# Fitting a minibinder to a DUF1795 domain-containing protein

The site on this DUF1795 domain-containing protein mixes aromatic and aliphatic side chains with charged ones. A binder has to cover the greasy surface while compensating any polar groups that it strips of water.

Target sequence: MKLYNSIVYLKFFILFFSSTICYSNEYLENFIIPSDFQEKALVLDYNDSLTGIITISPKENIFSNYTWLNLYKLKVRELEYKSWLHDRLKKEVHNIIKVERLIRGPDSPIKDTLFDSARFSVPAIDDTIKKATLNPEWFCDSINSGFNKEGKYYQLYCAYPLGGFKFYLVLRLQNINNVYYYISASSLNNIRLRKVLEIADSFYLFK

Starting minibinder, 74 residues: SKKKASDAALIIIFMRGQGYPELSEKLFNYVAENSKPGDVDKNLDVMGKFMRKYRKEHKEIADAVLKAIEEINS

Predicted structure:
């Protein structure tokens, strides 16, 4: 019983650490991440609908180019993807408008009517060019679909002028083994956005 | 200025996207309670005060926001 020497205990602890690191690596390896990007656990219990999993951003100053990718798990197991993505877009735009009005004050060029309920009852995404003409410079493509190693996903691709920048926002929804995952990606730079979307396309889930 | 205001707004928006939605909402509310809409220099000052209060609990994001504010003001 007193026969474990220090070397045996050290190797045993190292093996436990290795096992823990393997589980952590498996948990943190949902994406292929370039060396100039970093991945962190996303601690989010902000609302009832989303659980944060991972945030991915540039290593240098996390506000660099305002570029990020976030992975969430939905708390609901059943949804209709068009209405969910449209409602999610409305929430994201509302948050942007709210902050713009605080900082810019009453002279903000952003208007609340961009995403009123009438726009979501009409195929506004299918009429993106017409809606962009009526609503200054906020532009979304129709909901598209694509595939990755986990199967089919649905996506909204939007661009919005914010403070003299073009703010790109991508909302991606995917069902994997009866669980909905949501990827939110953003950048002020189209080249950076394409890099982040390449990271998003590498998504796969262990289990 | 327009750029300064836009950069200040992007900090709050970006905090939400970086996985700090609760802290971002608290920051938003603190700025709204302690400054006037559109007073960008005061908004940034108040943002800095808030982030310094939370620096112990949220060191990485607080340091990043404080650095971003410093860059906006430089």
């Amino acid at each position: 019983m007193k026969l474990y020497n220090s070397i045996v205990y050290l190797k045993f602890f190292i093996l436990f650490f290795s096992s823990t690191i393997c589980y952590s690596n498996e948990y943190l390896e949902n994406f292929i991440i370039p060396s100039d990007f970093q991945e962190k656990a996303l601690v989010l219990d902000y609302n009832d609908s989303l659980t944060g999993i991972i945030t991915i951003s540039p290593k240098e100053n996390i506000f660099s180019n305002y570029t990020w990718l976030n992975l969430y798990k939905l708390k609901v197991r059943e949804l209709e993807y068009k209405s969910w993505l449209h409602d999610r877009l409305k929430k994201e735009v509302h948050n942007i408008i709210k902050v713009e009005r605080l900082i810019r004050g009453p002279d903000s060029p952003i208007k609340d009517t961009l995403f009123d309920s009438a726009r979501f009852s009409v195929p506004a995404i299918d009429d993106t060019i017409k809606k962009a003409t009526l609503n200054p410079e906020w532009f979304c493509d129709s909901i598209n679909s694509g595939f990755n190693k986990e199967g089919k996903y649905y996506q909204l691709y939007c661009a919005y002028p914010l403070g003299g920048f073009k703010f790109y926002l991508v909302l991606r929804l995917q069902n994997i083994n009866n669980v909905y995952y949501y990827i939110s990606a953003s950048s002020l730079n189209n080249i950076r956005l394409r890099k982040v979307l390449e990271i998003a396309d590498s998504f796969y889930l262990f289990k | 200025s327009k750029k300064k205001a836009s950069d200040a707004a992007l900090i709050i928006i970006f905090m939400r996207g970086q996985g700090y939605p609760e802290l971002s909402e608290k920051l938003f509310n603190y700025v709204a309670e302690n400054s006037k809409p559109g007073d960008v220099d005061k908004n940034l000052d108040v943002m800095g005060k808030f982030m310094r209060k939370y620096r112990k609990e949220h060191k990485e994001i607080a340091d990043a926001v404080l650095k971003a504010i410093e860059e906006i003001n430089s």

All structures were modelled, and all effects on binding were predicted from those models rather than measured.

Initially, binder helix 1 lay against target F63, Y66, W68, I96 and V99. Helix 2 reached target Y46, K98 and L102, helix 3 touched target I103, and helix 4 met target K40, I62 and F63. Each variant was made from the best design so far, called the parent.

## E22->K

Of the parent and the E22->K variant, the better predicted binder was the variant, which became the new parent. In helix 2, binder E22 had rested against target Y46. The lysine instead lay against target D45 and made a backbone hydrogen bond to it, while binder R16 gained a salt bridge with target E92. Replacing a negative charge with a positive one near an aspartate plausibly helped.

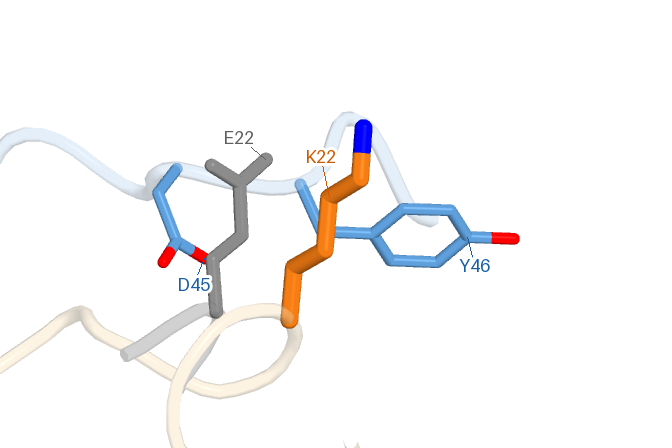
E22->K beside target D45 and Y46, with the old side chain gray, the new one orange and target residues blue. Here and below, any dashes link polar atoms that lie close in one sampled model; the text follows the consensus of the predictions, so the two can differ.

## L10->E and L23->V

With L10->E and L23->V, predicted binding was severely compromised, and the parent was kept. Binder L10, in helix 1, had contacted target Y66 and L188, while the backbone of binder L23, in helix 2, bonded to target D45. The variant could not be placed reliably, possibly because burying a carboxylate is costly.

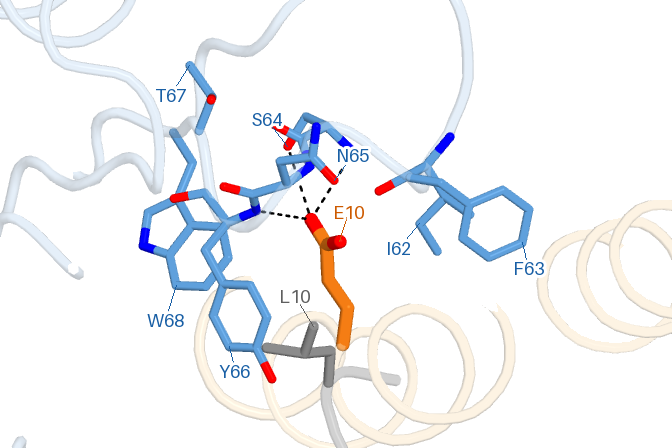
L10->E with target F63, Y66 and W68.

## G17->S

Once G17->S was made, the binder was expected to grip far more loosely than the parent, so glycine stayed. This helix 1 residue had hydrogen-bonded through its backbone to target N70. With serine, no dependable arrangement emerged, suggesting that the position needed glycine's small size or backbone freedom.

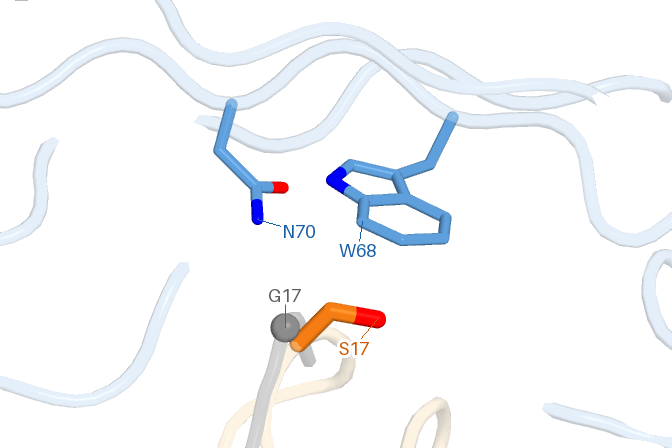
G17->S with target W68 and N70.

## I11->W and L23->R

The computed affinity with I11->W and L23->R was far below the parent's, and both were dropped. Binder I11, in helix 1, had touched target F63, and binder L23 had bonded to target D45. The variant's placement was uncertain, so crowding by the bulky tryptophan remained only a possibility.

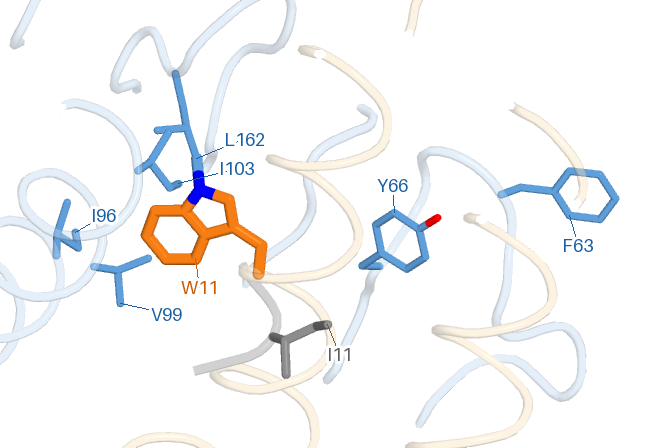
I11->W with target F63, Y66 and V99.

## S6->F and G19->M

Between the parent and the S6->F, G19->M variant, prediction strongly favored the parent. In helix 1, binder S6 had hydrogen-bonded to target R104, whereas phenylalanine only grazed target L102. Binder loop residue G19 had bonded backbone to backbone with target D45; methionine instead met target L42 and N70, with a backbone bond to target Y46. The binder shifted, and its new contacts apparently did not repay the losses.

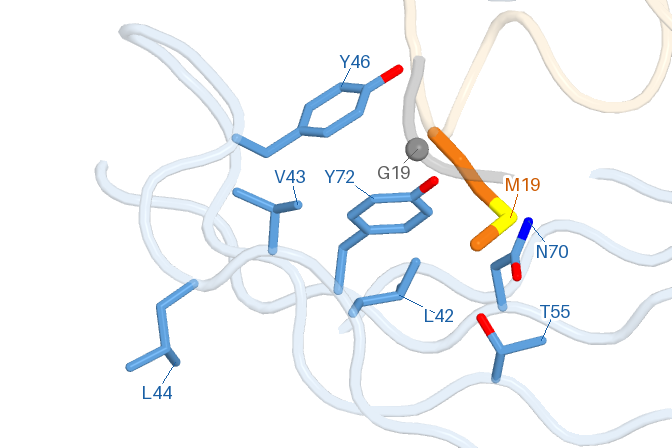
G19->M with target L42, Y46 and N70.

## L10->H and Y20->H

Making L10->H and Y20->H was predicted to weaken binding greatly, and neither was kept. Binder H10 retained target Y66 and L188 and added target F165, while binder loop position 20 lost its contact with target D45. Polar histidine may have suited leucine's greasy surroundings poorly, but losing the tyrosine could also have mattered.

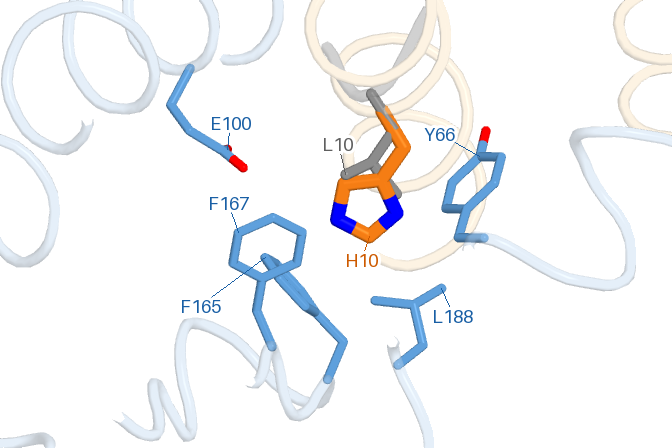
L10->H with target Y66, F165 and L188.

## G38->E

With G38->E in place, the modelled grip was looser, and the parent stood. Binder G38, in a loop, had shared a backbone hydrogen bond with target L102. Glutamate found no lasting contact, and binder E25 lost its salt bridge with target K98. Glycine probably allowed a loop shape that glutamate disfavored.

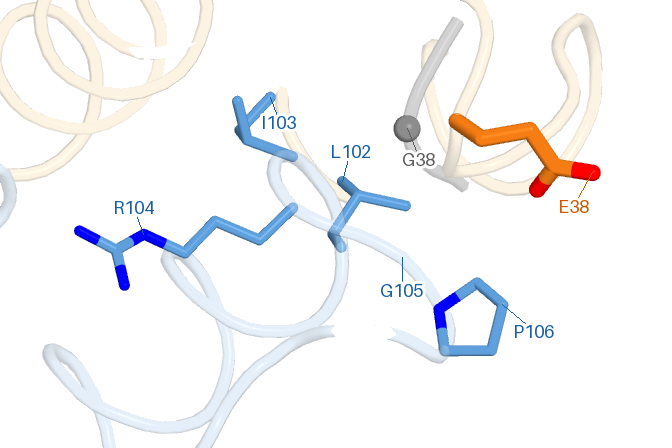
G38->E with target L102, I103 and R104.

## F14->L and G19->A

Predicted affinity fell far below the parent's with F14->L and G19->A, so both were discarded. In helix 1, leucine kept target F63, Y66 and W68 but exchanged target I62 for L188. Alanine touched target L44, without glycine's bond to target D45. Both replacements of binder G19 thus lost that bond, although removing the aromatic ring may also have hurt here.

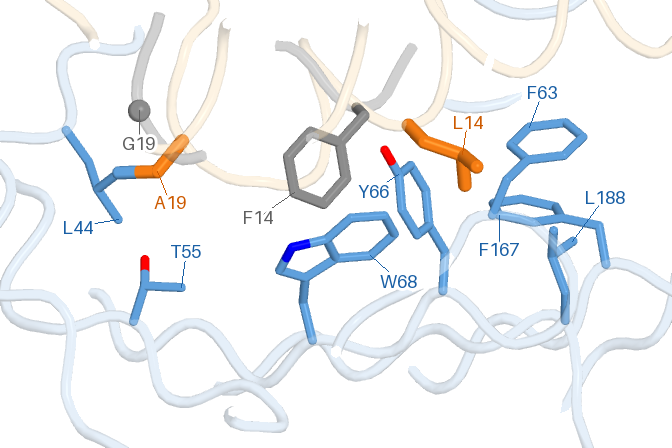
F14->L and G19->A with target L44, F63, Y66 and W68.

## F28->Y and A68->N

The F28->Y, A68->N variant was a better predicted binder than the parent and replaced it. In helix 2, tyrosine covered target K98, V99 and L102, as phenylalanine had. In helix 4, asparagine kept alanine's contact with target F63 and added a hydrogen bond to target Y66. Binder L10 also reached target F167. Adding a polar bond without sacrificing packing may have helped, but neither substitution was tested alone.

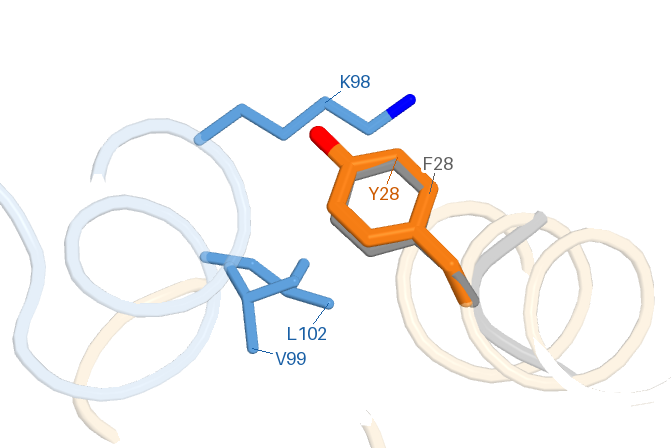
F28->Y with target K98, V99 and L102.

## I13->V and Y28->F

Introducing I13->V and Y28->F sharply compromised computed binding, and the parent remained. Binder position 13, in helix 1, still touched target I96 and V99, and binder position 28 kept its partners too. The contacts did not explain the loss, though the shorter valine may have fitted less snugly.

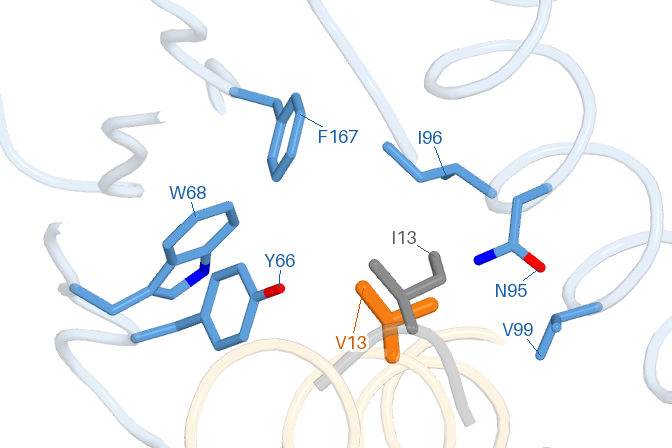
I13->V with target I96 and V99.

## L23->R and N43->W

After L23->R and N43->W, the expected hold was far weaker than the parent's, and neither was retained. Binder L23 had bonded to target D45, and binder N43, in helix 3, had leaned on target I103. No trustworthy complex emerged to show which substitution was responsible.

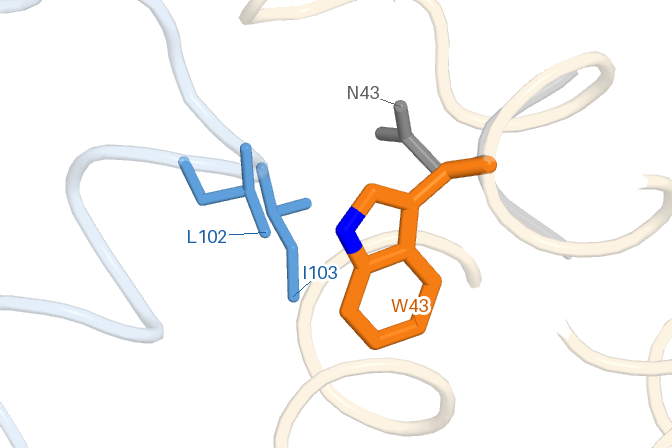
N43->W with target L102 and I103.

## A9->W and N43->L

The A9->W, N43->L variant had much lower predicted affinity than the parent and was set aside. In helix 1, binder A9 had touched only target I103; tryptophan spread onto target I96, V99, F165 and F167, among others, and hydrogen-bonded to target E100. Binder L43 added target L102 to I103. However, binder L10 lost target L162 and F167, and binder F14 lost target F63. The large ring may have displaced existing packing.

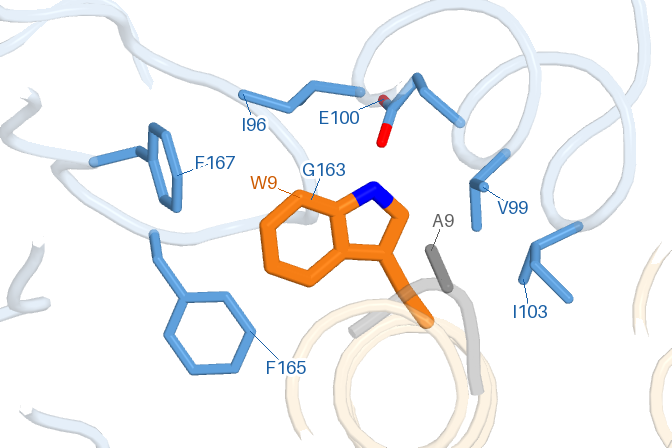
A9->W with target E100, I103, F165 and F167.

## R16->H

Of the parent and the R16->H variant, the parent was predicted to bind better and was kept. In helix 1, histidine preserved contact with target N95 but lost the salt bridge to target E92. That bridge apparently outweighed any repulsion between binder R16 and nearby target R88.

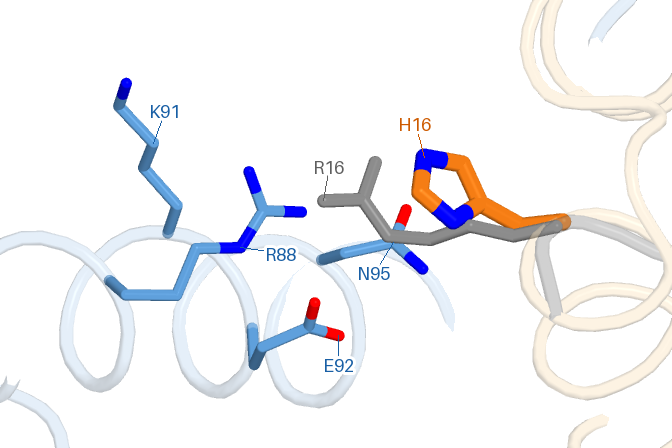
R16->H with target R88, E92 and N95.

## P21->D and H58->Y

With P21->D and H58->Y, predicted binding improved, and both were carried forward. In helix 2, proline had only brushed target D45 and Y46, whereas aspartate made a backbone hydrogen bond to target D45. Proline lacks an amide hydrogen, so supplying one may have outweighed bringing two acids together. Binder loop position 58 had no persistent target contact before or after, though an indirect contribution remained possible. Elsewhere, binder E71 gained a hydrogen bond to target N61.

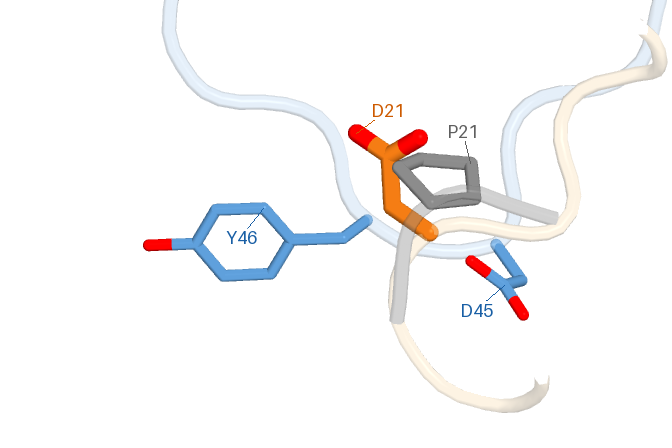
P21->D with target D45 and Y46.

## D21->H and E60->K

Once D21->H and E60->K were made, the modelled grip loosened, and the parent stayed. Histidine kept the backbone bond to target D45, but in helix 4, lysine lost glutamate's salt bridge with target K40 and found no steady partner. The charge reversal seemed the likelier cause, although it was not isolated.

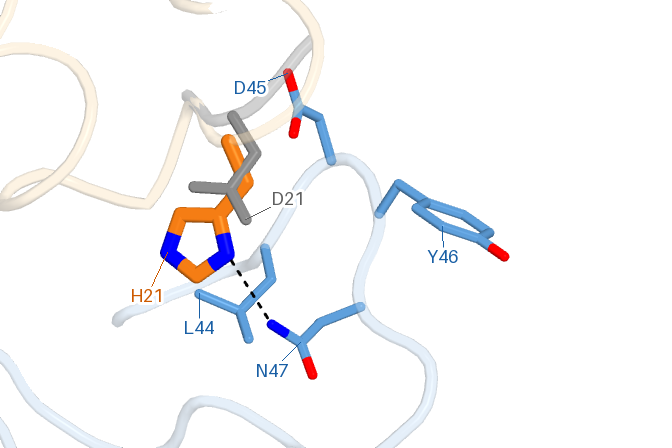
D21->H with target D45 and Y46.

## Q18->F and E60->W

Computed affinity with Q18->F and E60->W was far lower than the parent's, and both were dropped. In helix 1, glutamine had skimmed target L42, V43, T55 and W68; phenylalanine pressed against target S57, I62 and W68. Tryptophan lay on target K40 and I62 without the salt bridge. Binder F14 lost target I62, suggesting that the new rings competed with established packing.

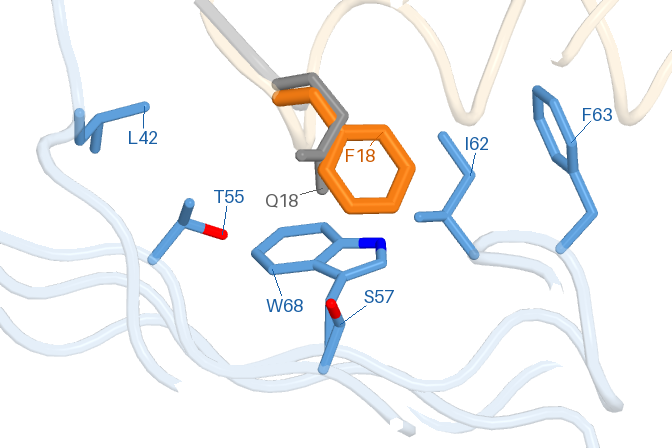
Q18->F with target S57, I62 and W68.

## L10->P and N43->M

Against the L10->P, N43->M variant, the parent remained by far the better predicted binder. Proline kept target Y66 but lost target F167 and L188, while methionine still touched target I103. Binder D7 also lost its hydrogen bond to target Y66, consistent with proline distorting helix 1.

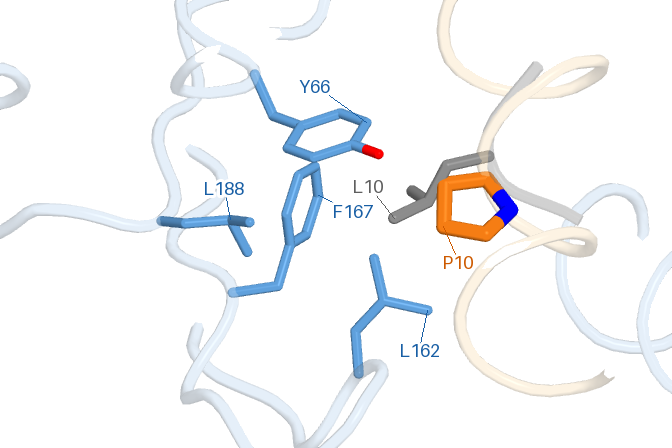
L10->P with target Y66, F167 and L188.

## What this target wants from a binder

The best design carried E22->K, F28->Y, A68->N, P21->D and H58->Y. It was predicted to bind far better than the start, through a confidently modelled interface.

Final sequence: SKKKASDAALIIIFMRGQGYDKLSEKLYNYVAENSKPGDVDKNLDVMGKFMRKYRKEYKEIADAVLKNIEEINS

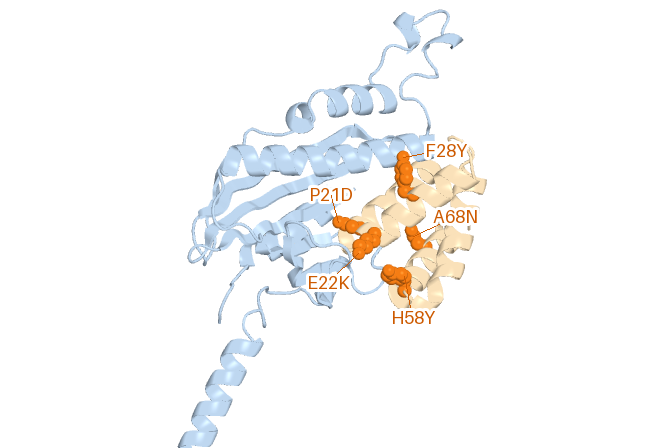
The final complex, with the target pale blue, the binder pale orange and side chains that differ from the start as orange spheres.

The predictions favored a hydrophobic face on helix 1: binder L10 against target Y66, F167 and L188, binder I13 against target I96 and V99, and binder F14 among target F63, Y66 and W68. An aromatic ring at binder position 28 covered target K98, V99 and L102.

Around this core, they favored backbone hydrogen bonds from binder positions 19 and 21 to 23 to target D45, with lysine at 22 and probably no proline at 21. Binder R16 and E60 supplied charges complementary to target E92 and K40, and binder N68 offered a polar partner for target Y66. Glycine was preferred at binder positions 17 and 38, and possibly 19.

The predictions disfavored variants with polar residues or proline at binder position 10, broken salt bridges, or extra large rings on helix 1, although most of that evidence came from paired substitutions. Added contacts tended to pay only when the existing core packing survived.